Client: The target is the DUF1904 domain-containing protein from Fictibacillus arsenicus.

Target sequence: MPFIRFTGFNRETLEIFAPSLIEKIATIANIQKDTIKLELHKTEPLTQSPPSIEILIFPRDQQTFDSLSSLIYEILSKYGYTNVHIFFQLLSPLLYYKNGVSIDESIYFKKFNS

Starting antibody Fv: VH: EVQLQESGAELMKPGASVKISCKATGYTSTDNYMEWIKQRPGHSLEWIGEIDLQLGITYYNEKVKGKVTFTADASSNTAYMQLSSLTSEDSAVYYCARDDDGDTYWGQGTTLTVSS VL: DIELTQSPATLSVTPGDSVSLSCRASQSRSSIFHWYQQKSHESPRLLIKYINIRASGIPSRFSGSGSGTDFTLSINSVETEDFGVYFCQQRDALQVTFGGGTKLDIK

In silico complex, binder last:
């Protein structure tokens, strides 16, 4: 389900590395590639701001977040983005709705705690 | 299923140059990077660097700058590694490696022997 | 530069034993950490990726763990096909480093 929001990135460059990023995030987070939503957010910074990535995701252990961050940094460095700030926003499956229905807690815990 | 086929073994004299190839077939991933790894007999693995097969962007281990040059032919999905000014320290098995669908796959290795 | 120190250098075991192989990084810089197996006269084979994720087709007796500078490959109930050399790898930005290897021998 993750939403990954890029701020301060060039669209053309982002499109080059996005497929590889999706594949590797799916592996680390143990999710299907088609559940990952990449978004380019246009902003008008009022101060000097680094490029940033906001990741909305269900809870994981700390090792998963560390691996995701290291992976994202490795890929971005190849394309000249070396000063990027990455942060996670944890969502609750019980407060995530698809077509008006929240995600079943038992299905979520089975997938990530088996 | 991805397969990496490397060129055959090479016997070279010191001071010569050699070019090793690695062709990928059965590729299904969008990751275009091909890595090169060196293994001398009885030694560990040593990363040489990588090349993007489509864009030609290269990254080298700092220890091999000036020794190694990567090139690629995107139309044949083939990577090349050229080693120059060969010495006995260059005698090794050279592997190419690449990710496909979340896993890393390796070529069969190319044995390079530099005889004194 | 990151250096990876694997210990022990050689580990002699009987099939059925459970073992742990250690890999220690000189710095805590990256969580991109993999384990490879290399049998005699073969190319390396990916076993564990991203610290604790088994590669496709790898039996469940293999597991990985660790954080910071200390990483472990565990093999529960070693089988005869498991003998060979095991390498750890860490990636930090564009720097890729392998450990010196641990040879798993029959006792």
């Amino acid at each position: 389900m993750p939403f990954i929001r890029f701020t301060g990135f060039n669209r053309e460059t982002l499109e080059i590395f996005a497929p590889s990023l999706i594949e590797k995030i799916a592996t680390i987070a143990n999710i299907q590639k088609d559940t990952i939503k990449l978004e380019l957010h246009k902003t008008e910074p009022l101060t000097q701001s680094p490029p940033s990535i906001e990741i909305l995701i269900f809870p994981r252990d700390q090792q998963t977040f560390d691996s995701l961050s290291s992976l994202i940094y490795e890929i971005l460095s190849k394309y000249g983005y070396t000063n990027v700030h990455i942060f996670f926003q944890l969502l609750s499956p019980l407060l995530y709705y698809k077509n008006g229905v929240s995600i079943d807690e038992s299905i979520y815990f089975k997938k990530f705690n088996s | 299923e991805v397969q990496l086929q490397e060129s055959g073994a090479e016997l070279m004299k010191p001071g010569a140059s050699v070019k090793i190839s690695c062709k990928a077939t059965g590729y299904t991933s969008t990751d275009n990077y091909m890595e090169w790894i060196k293994q001398r007999p009885g030694h560990s693995l040593e990363w040489i660097g990588e090349i993007d097969l489509q864009l030609g962007i290269t990254y080298y281990n700092e220890k091999v700058k000036g020794k190694v040059t990567f090139t690629a032919d995107a139309s044949s999905n083939t990577a090349y590694m050229q080693l120059s000014s060969l010495t006995s320290e260059d005698s090794a098995v050279y592997y190419c490696a690449r990710d496909d669908d979340g896993d890393t796959y390796w070529g069969q290795g190319t044995t390079l022997t530099v005889s004194s | 530069d990151i250096e990876l120190t694997q210990s022990p250098a050689t580990l002699s075991v009987t099939p059925g034993d459970s073992v742990s192989l250690s890999c220690r990084a000189s710095q805590s810089r990256s969580s991109i950490f993999h384990w490879y197996q290399q049998k005699s006269h073969e190319s390396p084979r990916l076993l564990i990726k991203y610290i604790n994720i088994r590669a496709s087709g790898i039996p469940s007796r293999f597991s990985g763990s660790g954080s910071g500078t200390d990483f472990t490959l565990s093999i529960n109930s070693v089988e005869t096909e498991d003998f060979g050399v095991y390498f750890c790898q860490q990636r930090d930005a564009l720097q890729v480093t392998f450990g010196g290897g641990t040879k798993l021998d029959i006792k």

Consultant: Every structure and every verdict on binding here comes from computation, not from experiment.

Client: The first mutant combines L:R91H and L:D92H. H: and L: mark the antibody's heavy and light chains, each numbered sequentially, and target residues have no prefix.

Consultant: In CDR-L3, L:R91 forms a salt bridge with E74 but sits near the positive K78, while L:D92 has no steady contact. The mutant ranks about level with the start, which remains the baseline. Both histidines only graze E74, so relief of repulsion may offset the lost bridge.

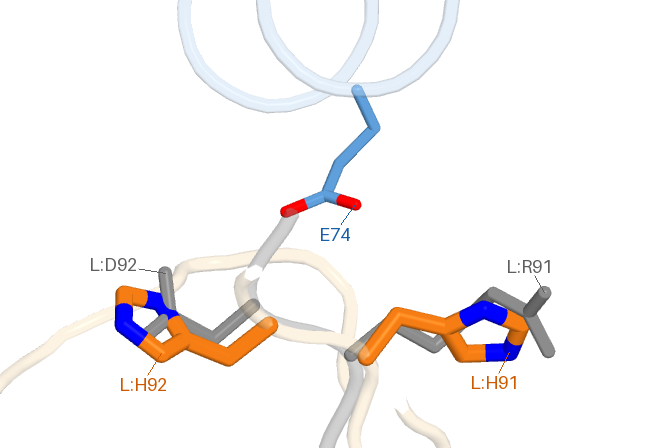
L:R91H and L:D92H near E74, with old side chains gray, new ones orange and target residues blue. Throughout, dashed lines are the polar contacts of just the one model drawn; some don't hold up in repeat predictions, and the text doesn't count them.

Client: What about L:S30I in CDR-L1?

Consultant: The serine just brushes S70. This mutant comes out behind in the prediction and has no reliable placement on the target. A branched, oily side chain may disturb the loop.

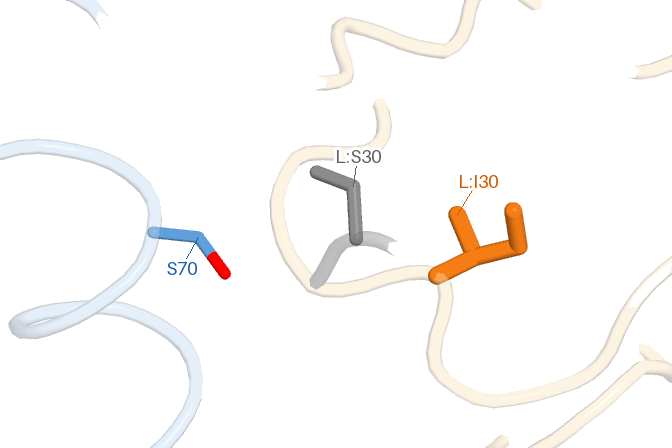
L:S30I beside target S70.

Client: And H:D52W in CDR-H2?

Consultant: The aspartate lies at the edge of Y79. The mutant ranks far lower, and its binding arrangement is uncertain. Tryptophan is plausibly too bulky for this spot.

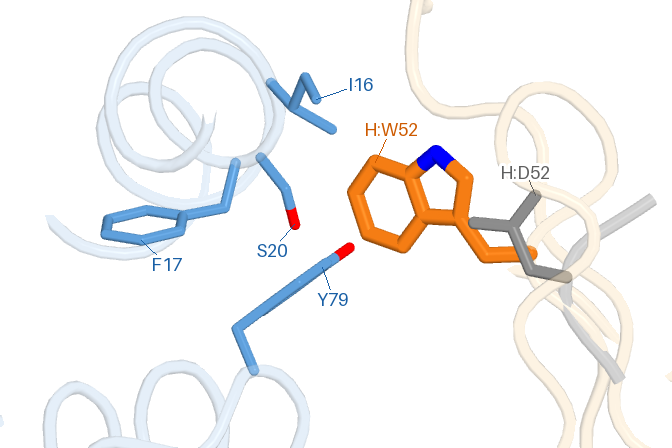
H:D52W with target I16, F17, S20 and Y79.

Client: How does H:E50T fare in the same loop?

Consultant: H:E50 makes a salt bridge with K78. Threonine comes out far behind, without a dependable model of the complex. Being short and neutral, it cannot replace that charge pair, which probably anchors the loop.

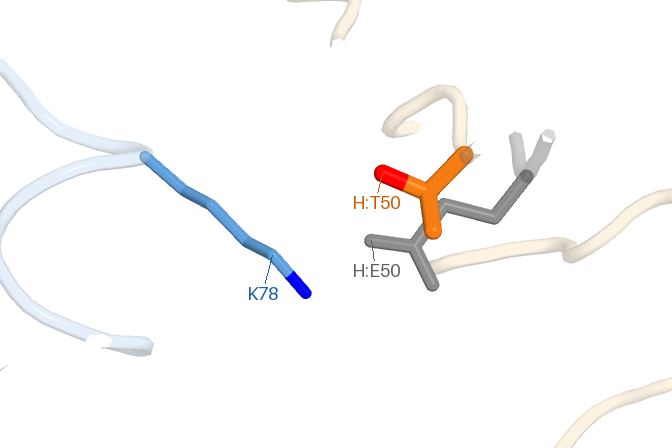
H:E50T near target K78.

Client: What happens with H:S29L?

Consultant: This CDR-H1 serine has only a glancing contact with E23. The mutant ranks far lower and settles into no trustworthy position. So faint a contact doesn't explain the drop, though the loop may need a small residue here.

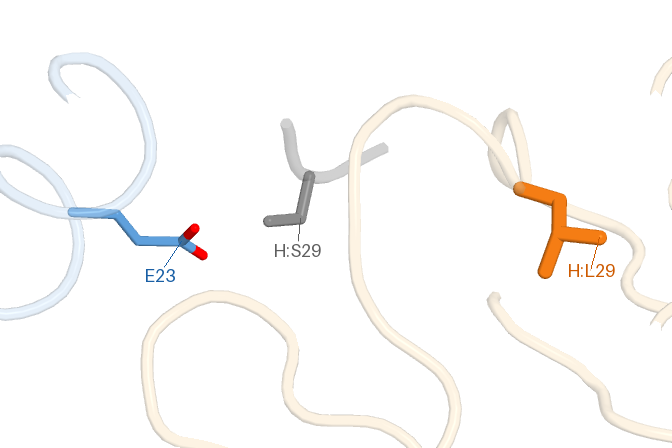
H:S29L, laid onto the earlier design's pose, near target E23.

Client: What does L:I32L do?

Consultant: L:I32 in CDR-L1 rests against S70, L71 and E74 on a target helix. Leucine comes out ahead in the prediction and joins the baseline. It touches the same residues, so moving the branch farther from the backbone probably improves the fit.

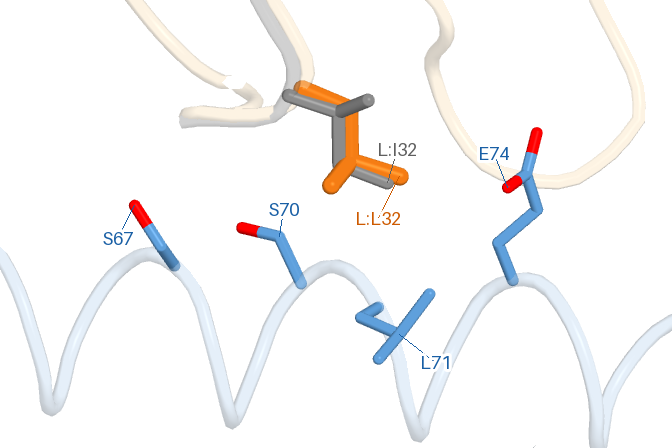
L:I32L with target S67, S70, L71 and E74.

Client: And H:Y33T in CDR-H1?

Consultant: The tyrosine lies against K78 and Y79. The ranking hardly moves, so the baseline keeps it. Threonine scarcely reaches K78, but H:L55 now meets Y79, which may compensate for the missing ring.

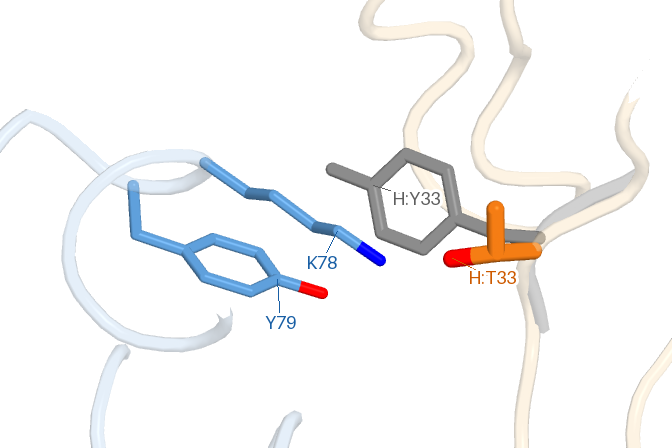
H:Y33T beside target K78 and Y79.

Client: How about H:Y59Q?

Consultant: H:Y59 in CDR-H2 leans on K78 and hydrogen-bonds to its backbone. Glutamine ranks about the same and is not kept. It makes little contact with K78, suggesting that the tyrosine's interactions are dispensable.

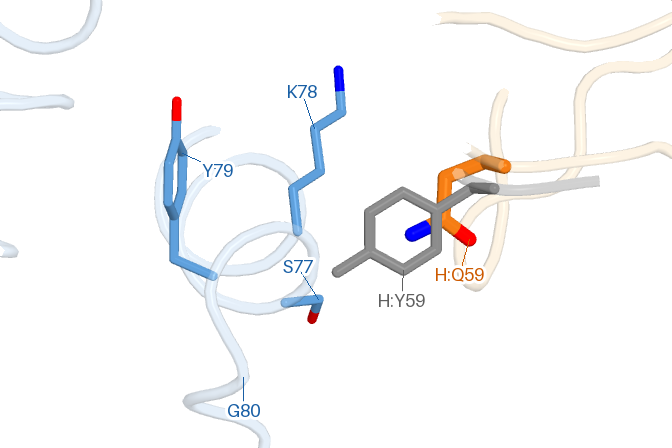
H:Y59Q with target S77, K78, Y79 and G80.

Client: What comes of H:D101E in CDR-H3?

Consultant: H:D101 has a backbone hydrogen bond with E23, although their negative charges sit close together. The prediction is essentially a tie, and the baseline stands. Glutamate preserves both the bond and the likely repulsion.

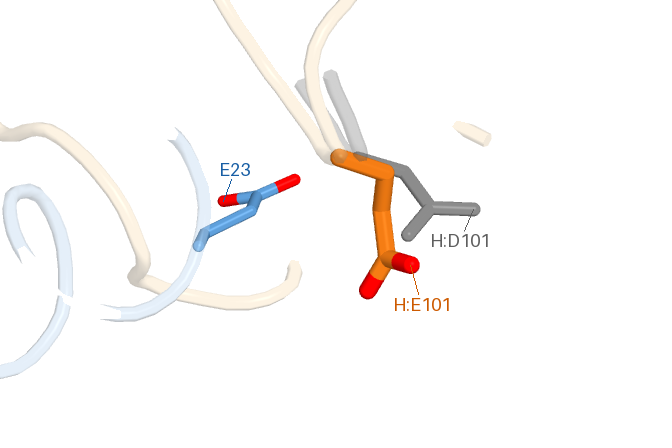
H:D101E next to target E23.

Client: What about H:Y33W?

Consultant: This again replaces the tyrosine that rests on K78 and Y79. The mutant ranks higher and becomes the baseline. Tryptophan holds both contacts and adds a hydrogen bond to Y79, while L:I51 loses touch with Q63. Since threonine is tolerated, the gain likely reflects something extra from the indole, a broad ring with its own hydrogen-bond donor.

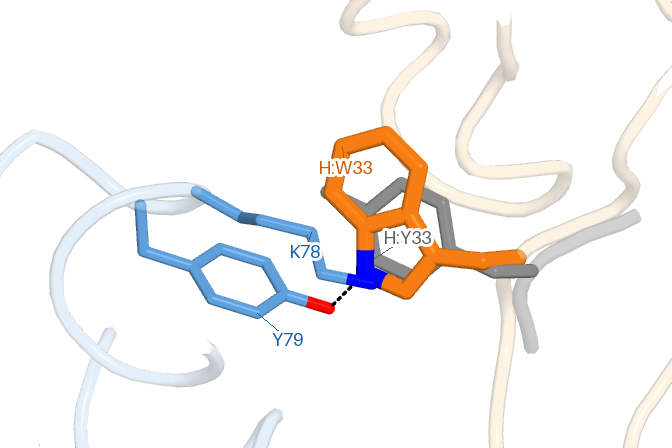
H:Y33W beside target K78 and Y79.

Client: How does H:T30L compare?

Consultant: H:T30 in CDR-H1 touches P19 and hydrogen-bonds to E23. Leucine comes out even and is left aside. It still meets P19 and has a backbone hydrogen bond with E23, which may be enough. Elsewhere, H:D101 gains a salt bridge with K33, L:K49 meets T27 and L:I51 meets Q63, without a net benefit.

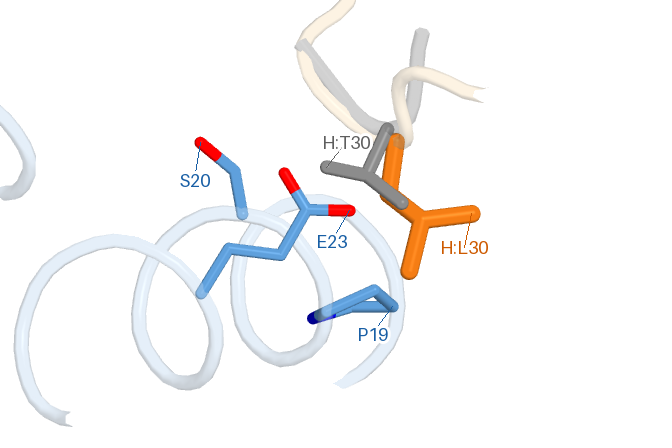
H:T30L with target P19, S20 and E23.

Client: And L:Y50W in CDR-L2?

Consultant: The tyrosine sits against I28. The mutant ranks alongside the baseline, so tyrosine stays. Tryptophan spreads across K24, T27 and I28, while H:T30 reaches S20 and L:I53 reaches T27. Wider contact alone does not seem to strengthen predicted binding.

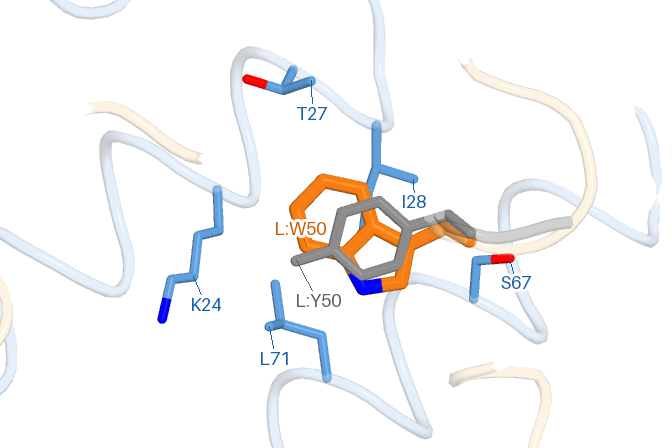
L:Y50W with target K24, T27, I28, S67 and L71.

Client: What does L:L94Y bring?

Consultant: L:L94 in CDR-L3 presses on K78. There is no clear difference in rank, and leucine remains. Tyrosine exchanges that contact for a hydrogen bond to the S77 backbone, apparently an even trade.

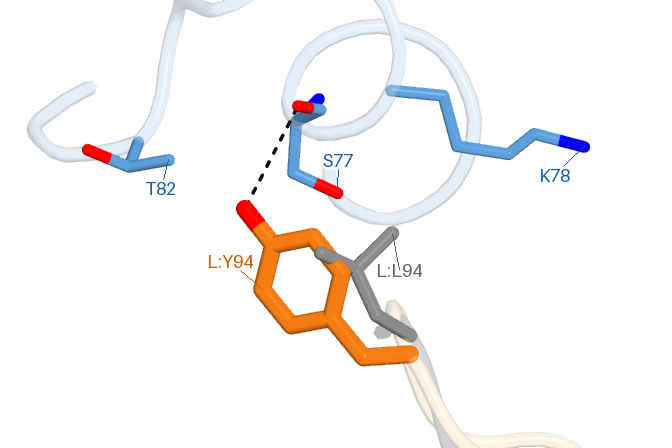
L:L94Y near target S77, K78 and T82.

Client: What about H:D52E together with H:G102T?

Consultant: In the current baseline, H:D52 hydrogen-bonds to Y79, and H:G102 in CDR-H3 skims E23. The pair comes out ahead, and both changes carry forward. H:E52 keeps the bond and also lies against Y79, perhaps because it adds reach without tryptophan's bulk. H:T102 supplies a side chain that meets T27.

Nearby, H:D101 swaps its backbone bond with E23 for a hydrogen bond to T27, H:T30 settles against S20 and E23, and H:D31 loses its bond to S20. Neither change appears alone, so the credit cannot be divided.

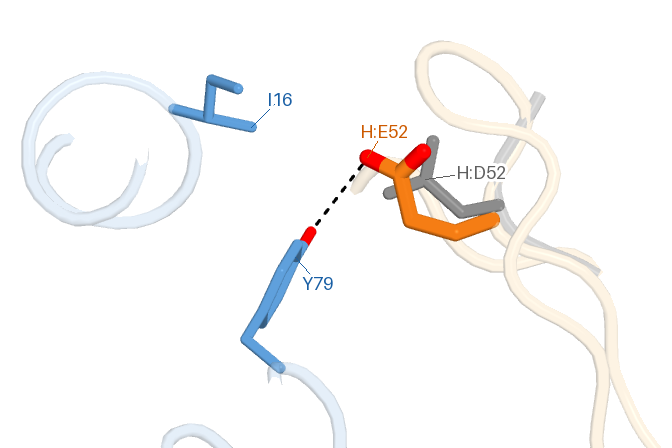
H:D52E with target I16 and Y79.

Client: How does H:D101N do?

Consultant: The aspartate now bonds to T27 and is still near the negative E23. Asparagine ranks about equally and is not adopted. It retains the T27 bond and touches E23 without the charge, suggesting that the repulsion costs little.

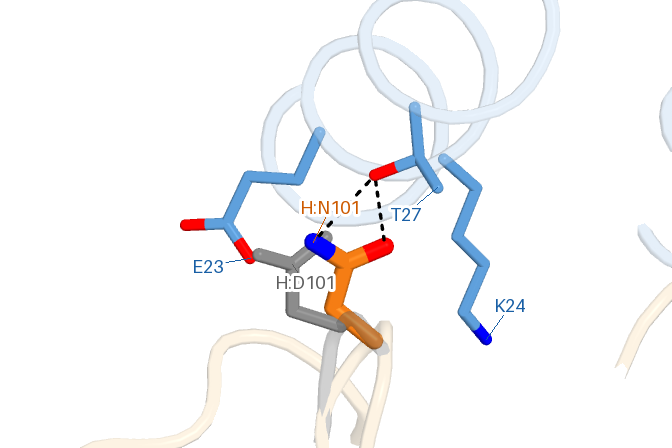
H:D101N with target E23, K24 and T27.

Client: And L:S31W in CDR-L1?

Consultant: The serine touches S67 and has a backbone hydrogen bond with S70. The mutant comes out neither ahead nor behind, leaving the baseline as it is. Tryptophan keeps these contacts and extends to Q63 and D66. However, H:T102 loses T27 and the H:D101 contacts rearrange, which may cancel any gain.

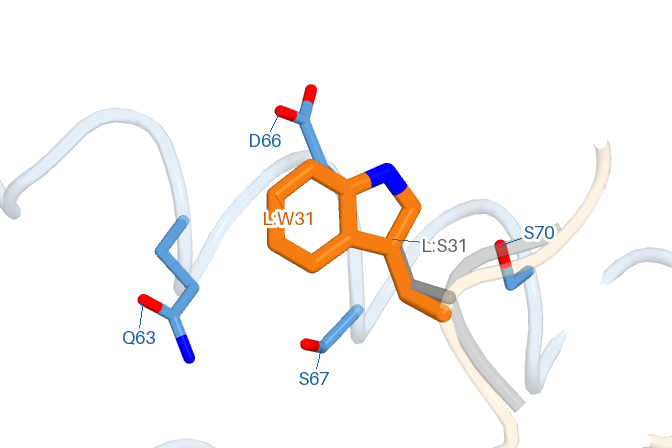
L:S31W with target Q63, D66, S67 and S70.

Client: What happens with H:T102M plus L:Y50F?

Consultant: H:T102 rests on T27, and L:Y50 on I28 and L71. This mutant ranks lower, so neither change is kept. Methionine and phenylalanine touch the same residues as before, leaving the drop unexplained by contacts. Each change removes a hydroxyl and methionine is more flexible, so either or both could be responsible.

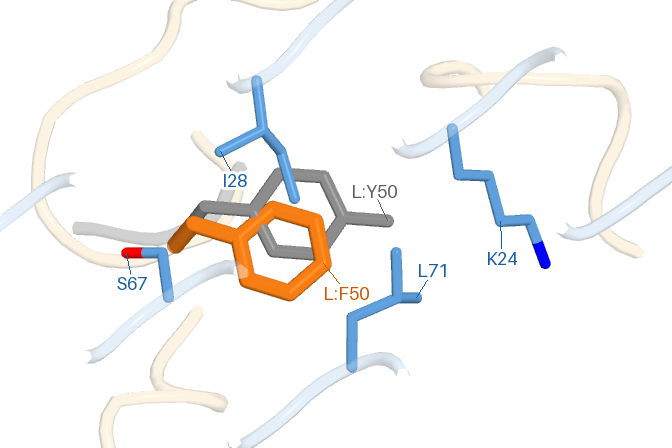
L:Y50F with target K24, I28, S67 and L71.

Client: Which design is best overall?

Consultant: The baseline carrying L:I32L, H:Y33W, H:D52E and H:G102T. It ranks far higher than the start, and its interface is predicted with confidence.

Final design: VH: EVQLQESGAELMKPGASVKISCKATGYTSTDNWMEWIKQRPGHSLEWIGEIELQLGITYYNEKVKGKVTFTADASSNTAYMQLSSLTSEDSAVYYCARDDDTDTYWGQGTTLTVSS VL: DIELTQSPATLSVTPGDSVSLSCRASQSRSSLFHWYQQKSHESPRLLIKYINIRASGIPSRFSGSGSGTDFTLSINSVETEDFGVYFCQQRDALQVTFGGGTKLDIK

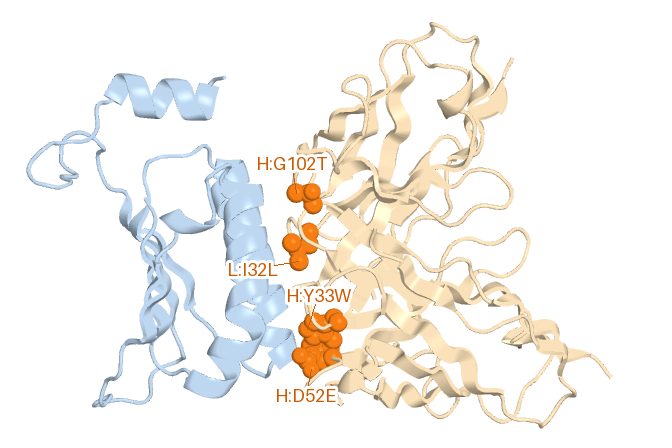
The whole final complex, with the target pale blue, the binder pale orange and side chains that differ from the start as orange spheres.

Client: So what does this target want from a binder?

Consultant: The predictions favor acidic partners for its lysines, with H:E50 facing K78, and H:D31 and H:D99 facing K24, though only H:E50 is probed by a change. Around K78 and Y79, they favor tryptophan at H:33, which offers both a broad surface and a hydrogen bond, with H:L55 and H:I57 adding nonpolar contact to Y79. Glutamate at H:52 against Y79 and threonine at H:102 against T27 are favored as a pair.

On the light chain, the preference is for leucine at L:32 against S70, L71 and E74. Either tyrosine or tryptophan serves at L:50 over I28. Positions H:30, H:59, H:101, L:31 and L:94 tolerate the changes tried, as do L:91 and L:92 together, but extra contacts there bring no predicted gain.

The predictions argue against giving up the H:E50 salt bridge, putting tryptophan at H:52, or combining H:T102M with L:Y50F. They also disfavor larger hydrophobic residues in place of H:S29 and L:S30, even though those serines hardly meet the target.